# Minibinder variants against a Bacteroidales peptidase C39 domain-containing protein

The target is a peptidase C39 domain-containing protein from Bacteroidales.

Target sequence: MLSPVIKKLLENKLGKDIRYSSDIEHLSFDIEKHTNQRIGVNTIKRLLGLIEGIKEPRLYTLDTIARYLDFKNWDEMLDSLDERGNSDFSTIEEIDIQALKTGDKIRFTYSPDRVVSIEYIGNNRFIVIGSENSKLLLNDTIEVNHFVLNYPLIITNVIRNDVSMGKFTAGKISGITSLFIL

Starting binder sequence: NNVKNMTDKEFKEWVDRIFVKVRKVAKMKRRARRMKRLGLPTERLERRIERADRRLFRVPEVKLPFVPSDQ

This is the structural model for those sequences.
Amino acid sequence: MLSPVIKKLLENKLGKDIRYSSDIEHLSFDIEKHTNQRIGVNTIKRLLGLIEGIKEPRLYTLDTIARYLDFKNWDEMLDSLDERGNSDFSTIEEIDIQALKTGDKIRFTYSPDRVVSIEYIGNNRFIVIGSENSKLLLNDTIEVNHFVLNYPLIITNVIRNDVSMGKFTAGKISGITSLFIL
Amino acid sequence: NNVKNMTDKEFKEWVDRIFVKVRKVAKMKRRARRMKRLGLPTERLERRIERADRRLFRVPEVKLPFVPSDQ
């Protein structure tokens, strides 16, 4: 069943309230016209909660609805709606290192109460610029290829005073608990 | 692969391969979480996530000279 927010977006795009079967037929036609992909009337009825049978929608159906609403896909639409509905949400889910520029700063946390801030210095390498409760120390250089929230941060090399100290995993059991680009 | 006997290059490549799978599972988790907030059914997706997550990190624990990681 789609949320009231998504139903309202559909009504705004269609230009009318969606209450009756004829409205749903109009929506189905308008979706196909806009996206070149058809969503059947009964599928729309189930998504809106108008007939019984709450099913997990297929990704193709969700992506088609998102494109109809002028989003790239369902995940982009959810991100957009989540941002509007919860401005206090600041942690990010992952970082694309290839999109970073030298000097970009990252903060991550892991249990218990570890807080580490790092600065990108190129070639998947970061320098520690702040550390609370972590064995990583100020001015350590770390090599990291992947930042994904709720998964371990696997540091493939820690360099301290120009000496390789080896591998380190932050958040081995529960993963990193927050992740920010500063 | 046996993580204990890997060269540094082999280890990095192994981590990269695992994180292809991690990103797929993480994407599914994000979708499920957002669908739950919107009141959409997530049972099948959650079971798929659980199966995929159990297969991640079926590797020997990497020795961590700089602990502390926490649960």
């Amino acid at each position: 069943m789609l949320s009231p927010v998504i139903k309202k977006l559909l009504e705004n795009k269609l230009g009318k309230d969606i209450r009756y079967s004829s409205d749903i037929e109009h929506l189905s036609f308008d979706i196909e016209k806009h996206t070149n992909q058809r969503i059947g009337v009964n599928t729309i009825k189930r998504l809106l909660g108008l007939i019984e049978g709450i099913k997990e929608p297929r990704l193709y159906t969700l992506d088609t609805i998102a494109r109809y609403l002028d989003f790239k896909n369902w995940d982009e639409m959810l991100d957009s709606l989540d941002e509007r509905g919860n401005s206090d949400f600041s942690t990010i889910e992952e970082i694309d290192i290839q999109a970073l520029k030298t000097g970009d700063k990252i903060r991550f946390t892991y249990s218990p109460d570890r807080v580490v801030s790092i600065e990108y210095i190129g070639n998947n390498r970061f320098i520690v610029i702040g550390s609370e409760n972590s064995k990583l120390l100020l001015n350590d250089t770390i090599e990291v290829n992947h930042f994904v929230l709720n998964y371990p941060l696997i540091i493939t090399n820690v360099i301290r005073n120009d000496v390789s100290m080896g591998k380190f995993t932050a958040g081995k059991i529960s993963g990193i608990t927050s992740l920010f680009i500063l | 692969n046996n993580v204990k006997n890997m060269t540094d290059k082999e280890f990095k490549e192994w981590v990269d391969r695992i994180f292809v799978k991690v990103r797929k599972v993480a994407k599914m988790k994000r979708r499920a979480r957002r669908m739950k907030r919107l009141g959409l059914p997530t049972e099948r997706l959650e079971r798929r996530i659980e199966r995929a997550d159990r297969r991640l990190f079926r590797v020997p624990e990497v020795k961590l000279p700089f602990v502390p990681s926490d649960q």

All structures and binding outcomes here are computed predictions, not experimental measurements.

## 1. K29Q+R33P+L56P

In the starting binder, Lys29 and Arg33 on helix 1 make a hydrogen bond to target Tyr151 and a salt bridge to target Glu93, respectively. Leu56 on helix 2 also rests against Tyr151. Status of this variant: predicted affinity diminished versus the start, which remains the running best.

Gln29 keeps the hydrogen bond, but neither proline holds a contact, and binder Asp53 loses its bond to Tyr151. Prolines may also distort both helices, though no change is isolated.

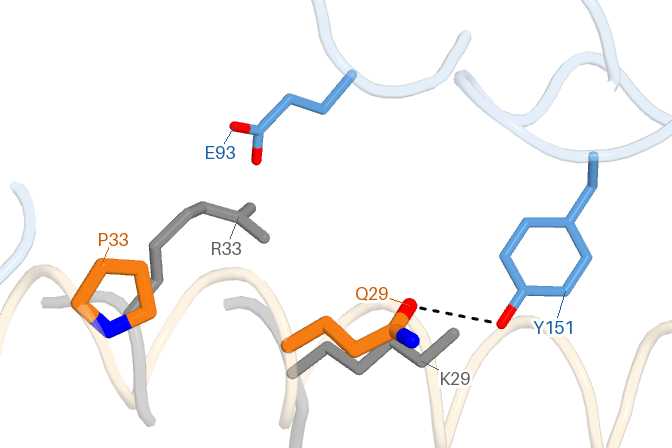
K29Q and R33P near target Glu93 and Tyr151, with old side chains gray, new ones orange and target residues blue. Each close-up shows one of several predicted models, with close polar atoms joined by dashes; the discussion ignores those that don't recur across predictions.

## 2. A26L

Binder Ala26, on helix 1, only grazes target Val148 and Tyr151. Scoring A26L suggests unchanged predicted binding, and the change is not kept.

Leu26 brushes target Glu93, Glu94 and Val148, while binder Arg30 stops packing against Glu93. The extra bulk apparently finds no snug fit.

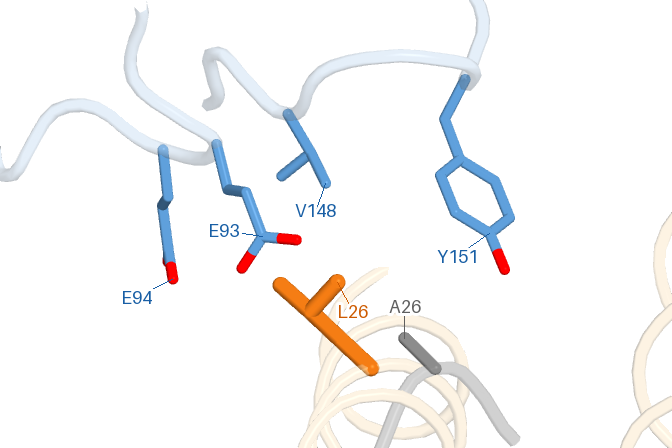
A26L with target Glu93, Glu94, Val148 and Tyr151.

## 3. K63T

Binder Lys63, on helix 2, has no lasting target contact. Should K63T be made, recognition of the target is expected to continue about unaltered, so the start stays in place.

Thr63 is equally detached, which probably explains the result. A backbone hydrogen bond appears between binder Pro68 and target Thr169 without evident benefit.

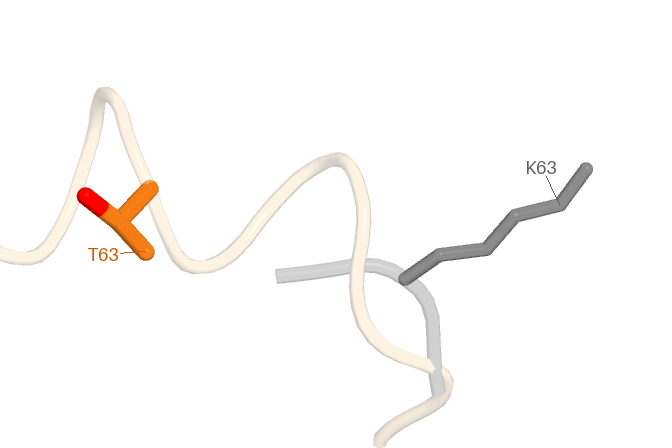
K63T, with the old binder overlaid on the new pose and no target residue close enough to draw.

## 4. F66N

Binder Phe66, on helix 2, lightly touches target Lys167. Status of F66N: predicted affinity retained from the running best, which is not replaced.

Asn66 makes no stable contact, and binder Arg44 loses a backbone hydrogen bond to target Glu56. The aromatic ring seems to contribute little.

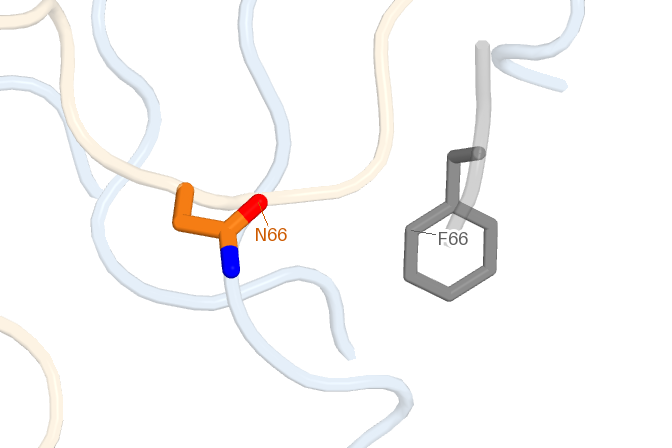
F66N, with the old binder superposed on the new pose and no target residue within drawing range.

## 5. L56I+F57W+P60L

On binder helix 2, Leu56 lies against target Tyr151, Phe57 lies against target Pro152, and Pro60 has no steady partner. Scoring the trio suggests far better predicted binding, and it becomes the running best.

Ile56 keeps the Tyr151 contact and Leu60 reaches Pro152. Trp57 spreads across target Tyr151, Pro152, Ile173, Ser174 and Gly175. Elsewhere, binder Phe19 gains packing on Tyr151, while Lys29 loses its hydrogen bond there. The larger indole plausibly bridges two target loops, and removing proline may steady the helix, but this variant cannot divide the credit.

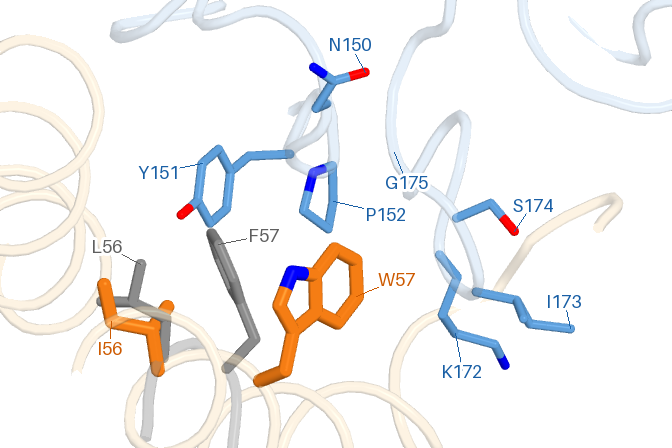
F57W and L56I overlaid in the new pose, with target Asn150 to Pro152 and Lys172 to Gly175.

## 6. M35L+R44K+W57Y

Binder Met35, on helix 1, has no regular contact. On helix 2, Arg44 leans on target Glu56, and Trp57 spans the target's Tyr151 and Ile173 loops. Should these changes be made, recognition is predicted to deteriorate, so variant 5 stays the running best.

Leu35 skims target Trp74 and Leu78, and Lys44 disengages. Tyr57 keeps Tyr151 and Pro152 and hydrogen-bonds to the backbone of target Asn150, but gives up Ile173 to Gly175. That smaller footprint is one likely cost.

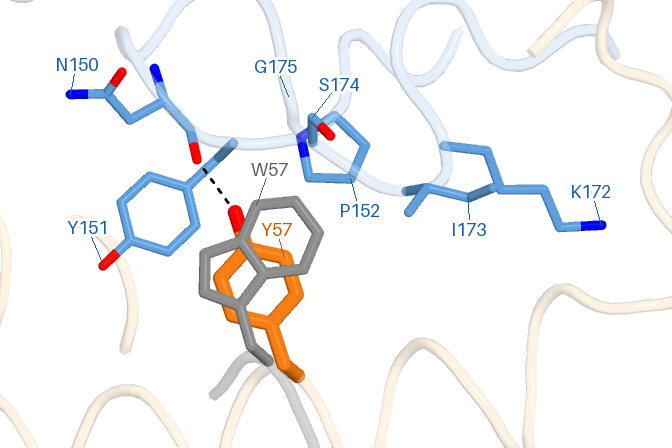
W57Y with target Asn150 to Pro152 and Lys172 to Gly175.

## 7. F19I+L40V+P41R

Binder Phe19, on helix 1, packs against target His146, Val148, Tyr151 and Ile154. In the loop between the helices, Leu40 contacts target Leu2 and Trp74, while Pro41 grazes target Met1, Lys55 and Glu56. Status of this variant: modelled affinity diminished versus the running best, and the changes are dropped.

Ile19 reaches only target Asn145 and His146, Val40 just brushes Met1, and Arg41 finds no partner. Binder Asp16 and Arg23 lose their hydrogen bonds to His146. Lost aromatic coverage may be responsible, although the loop changes could contribute.

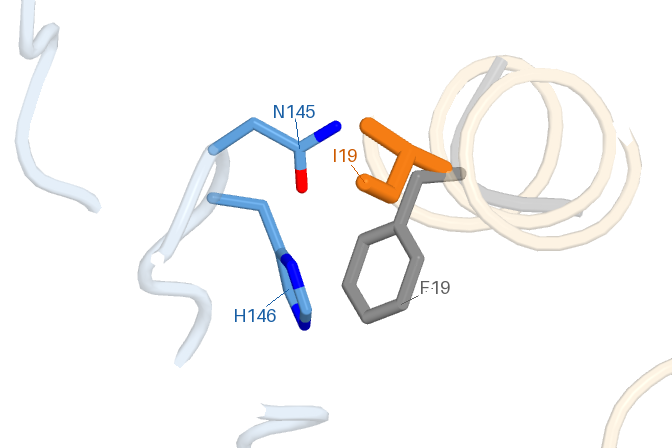
F19I overlaid in the new pose, with target Asn145 and His146.

## 8. F11L+F19Y+S69Q

On binder helix 1, Phe11 covers target Ile154, Thr156 and Lys167, and Phe19 occupies the patch around target Val148. Ser69, in the tail, touches target Thr169 and Lys172 and hydrogen-bonds to the Thr169 backbone. Scoring this set suggests far poorer predicted binding, and it is discarded.

Leu11 retains only Lys167, and Gln69 only Lys172. Tyr19 keeps the old packing and adds a hydrogen bond to the backbone of target Pro152. Binder Lys12 loses its salt bridge with target Glu143. Thinner packing and the cost of burying a hydroxyl are both possible causes.

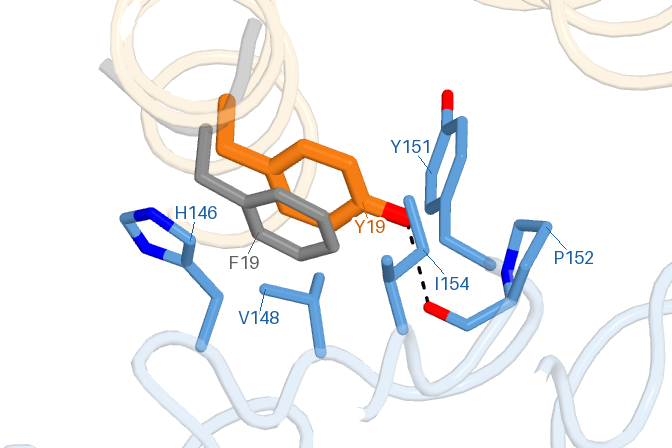
F19Y with target His146, Val148, Tyr151, Pro152 and Ile154.

## 9. D8N+R37P+L64Y

Binder Asp8 and Arg37, on helix 1, form salt bridges with target Lys167 and Asp82, respectively. Leu64, on helix 2, sits against target Pro152, Ile154 and Lys172. Should all three changes be made, recognition is expected to deteriorate, so none is carried forward.

Asn8 hydrogen-bonds to Lys167 without the charge pairing, Pro37 loses contact, and Tyr64 merely grazes Lys172. Lost salt bridges, reduced packing and a helical proline could each play a part.

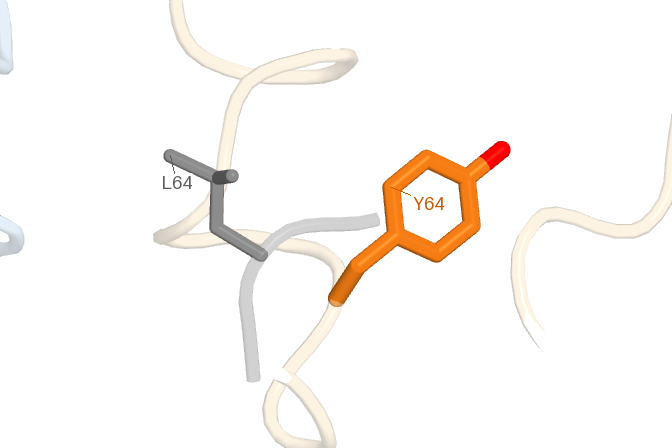
L64Y overlaid in the new pose, with no target residue near enough to show.

## 10. A26L

In the running best, variant 5, binder Ala26 makes only faint contact with target Glu93 and Val148. Status of A26L: predicted affinity improved, making this the new running best.

Leu26 now packs against target Glu94 and Val148, probably filling space that alanine leaves open. The same change is neutral in variant 2, so the helix 2 changes may shift the binder enough for leucine to fit.

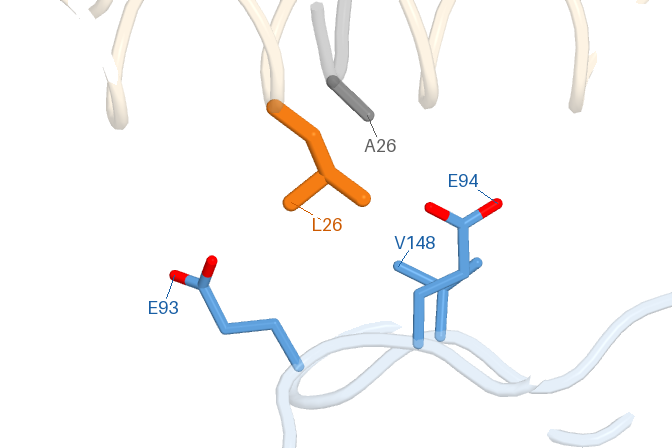
A26L with target Glu93, Glu94 and Val148.

## 11. L38A+I56L+W57Y

Binder Leu38, on helix 1, rests on target Leu78. Ile56 contacts target Tyr151, and Trp57 bridges the two target loops. Scoring the combination suggests poorer predicted binding, leaving variant 10 as the running best.

Ala38 loses contact and Leu56 hardly reaches Tyr151. Tyr57 hydrogen-bonds to the backbones of target Asn150 and Gly175 but packs only against Tyr151 and Pro152. Reduced nonpolar contact at all three positions is the likely explanation.

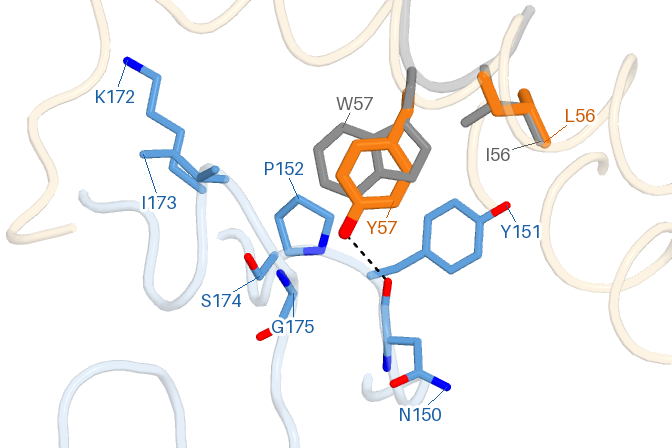
W57Y and I56L overlaid in the new pose, with target Asn150 to Pro152 and Lys172 to Gly175.

## 12. N5D+V22A+Q71D

Binder Asn5, in the opening loop, has no persistent contact. Val22, on helix 1, meets target Val148 and Tyr151, and the terminal Gln71 meets target Ser111 and Ile173. Should these changes be made, recognition is predicted to continue essentially unaltered, and they are not adopted.

Asp5 stays unengaged, Ala22 keeps only Tyr151, and Asp71 hydrogen-bonds to the backbones of target Gly171 and Lys172. Gains in the tail may offset lost Val148 packing, or these positions may simply be tolerant.

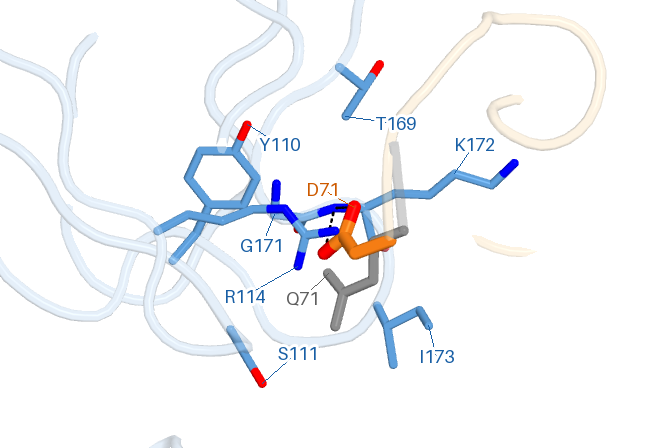
Q71D overlaid in the new pose, with target residues including Ser111, Gly171, Lys172 and Ile173.

## 13. R23Y

Binder Arg23, on helix 1, forms a salt bridge with target Glu94 and both packs against and hydrogen-bonds to target His146. Status of R23Y: computed affinity retained from the running best, which keeps its arginine.

Tyr23 preserves the His146 interactions and adds packing on target Val148, perhaps compensating for the missing salt bridge.

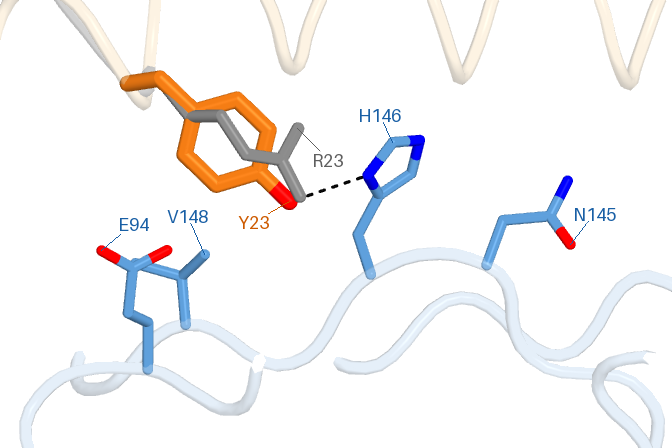
R23Y overlaid in the new pose, with target Glu94, Asn145, His146 and Val148.

## 14. W57Y

Binder Trp57 lies across target Tyr151, Pro152 and Ile173 to Gly175. Scoring W57Y alone suggests poorer predicted binding, so tryptophan stays.

Tyr57 again hydrogen-bonds to the backbones of target Asn150 and Gly175, while its packing shrinks to Tyr151 and Pro152. These bonds apparently cannot replace the broad indole surface, which probably also accounts for part of the losses in variants 6 and 11.

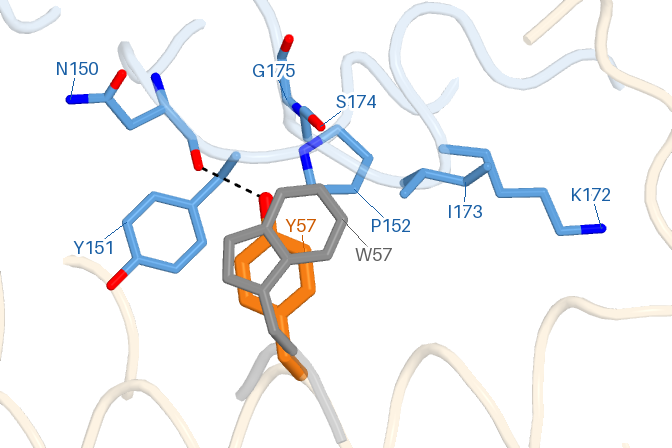
W57Y beside target Asn150 to Pro152 and Lys172 to Gly175.

## 15. F19N

Binder Phe19 nestles against target His146, Val148 and Tyr151. Should F19N be made, recognition is expected to deteriorate, and the change is set aside.

Asn19 touches and hydrogen-bonds to His146 alone, and binder Arg23 loses its hold on that histidine. A small polar side chain seems unable to cover this largely nonpolar patch. Variants 7 and 8 also fit a preference for phenylalanine, though neither isolates it.

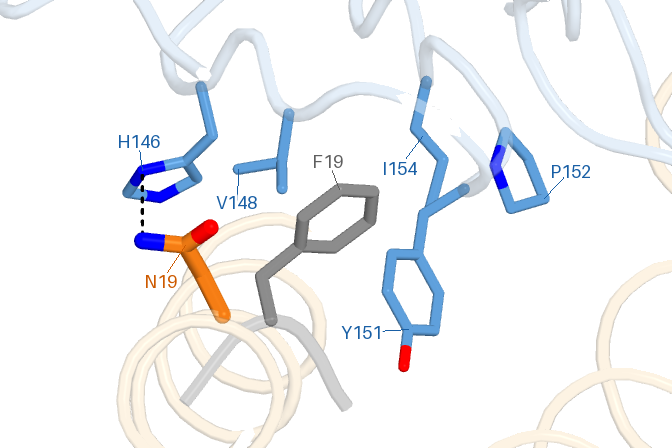
F19N with target His146, Val148, Tyr151, Pro152 and Ile154.

## The final design and what the target wants

The overall best is variant 10, carrying A26L+L56I+F57W+P60L, with far better predicted binding than the start and a confidently modelled interface.

Final binder sequence: NNVKNMTDKEFKEWVDRIFVKVRKVLKMKRRARRMKRLGLPTERLERRIERADRRIWRVLEVKLPFVPSDQ

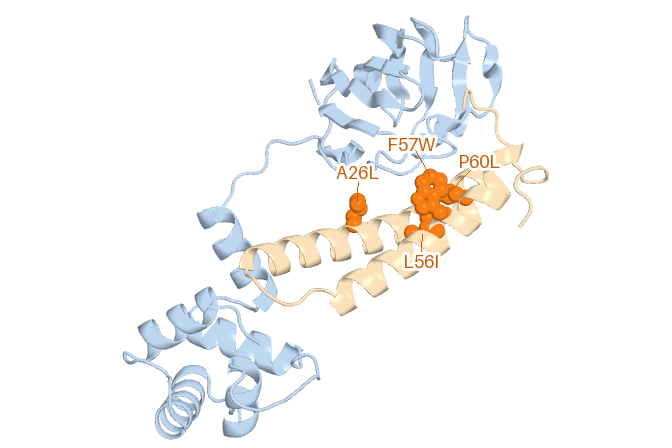
The final complex, with the target pale blue, the binder pale orange and side chains that differ from the start as orange spheres.

The predictions favor broad nonpolar coverage around target Val148, Tyr151 and Pro152. Single changes support tryptophan at binder position 57, phenylalanine at 19 and, once helix 2 carries its changes, leucine at 26. Binder Ile56, Leu60, Phe11, Leu38 and Leu64 add hydrophobic packing, though their evidence comes from combined changes.

Around this core, the modelled binder pairs Asp8 with target Lys167, Lys12 with target Glu143, and helix 1 arginines with target Asp79, Asp82, Glu93 and Glu94. Binder positions 23, 63 and 66 tolerate the changes tried, as do 5, 22 and 71 together.

The predictions disfavor shrinking the core aromatics or trading their packing for hydrogen bonds. Prolines in place of helical contact residues also look best avoided, although they are only tried alongside other changes.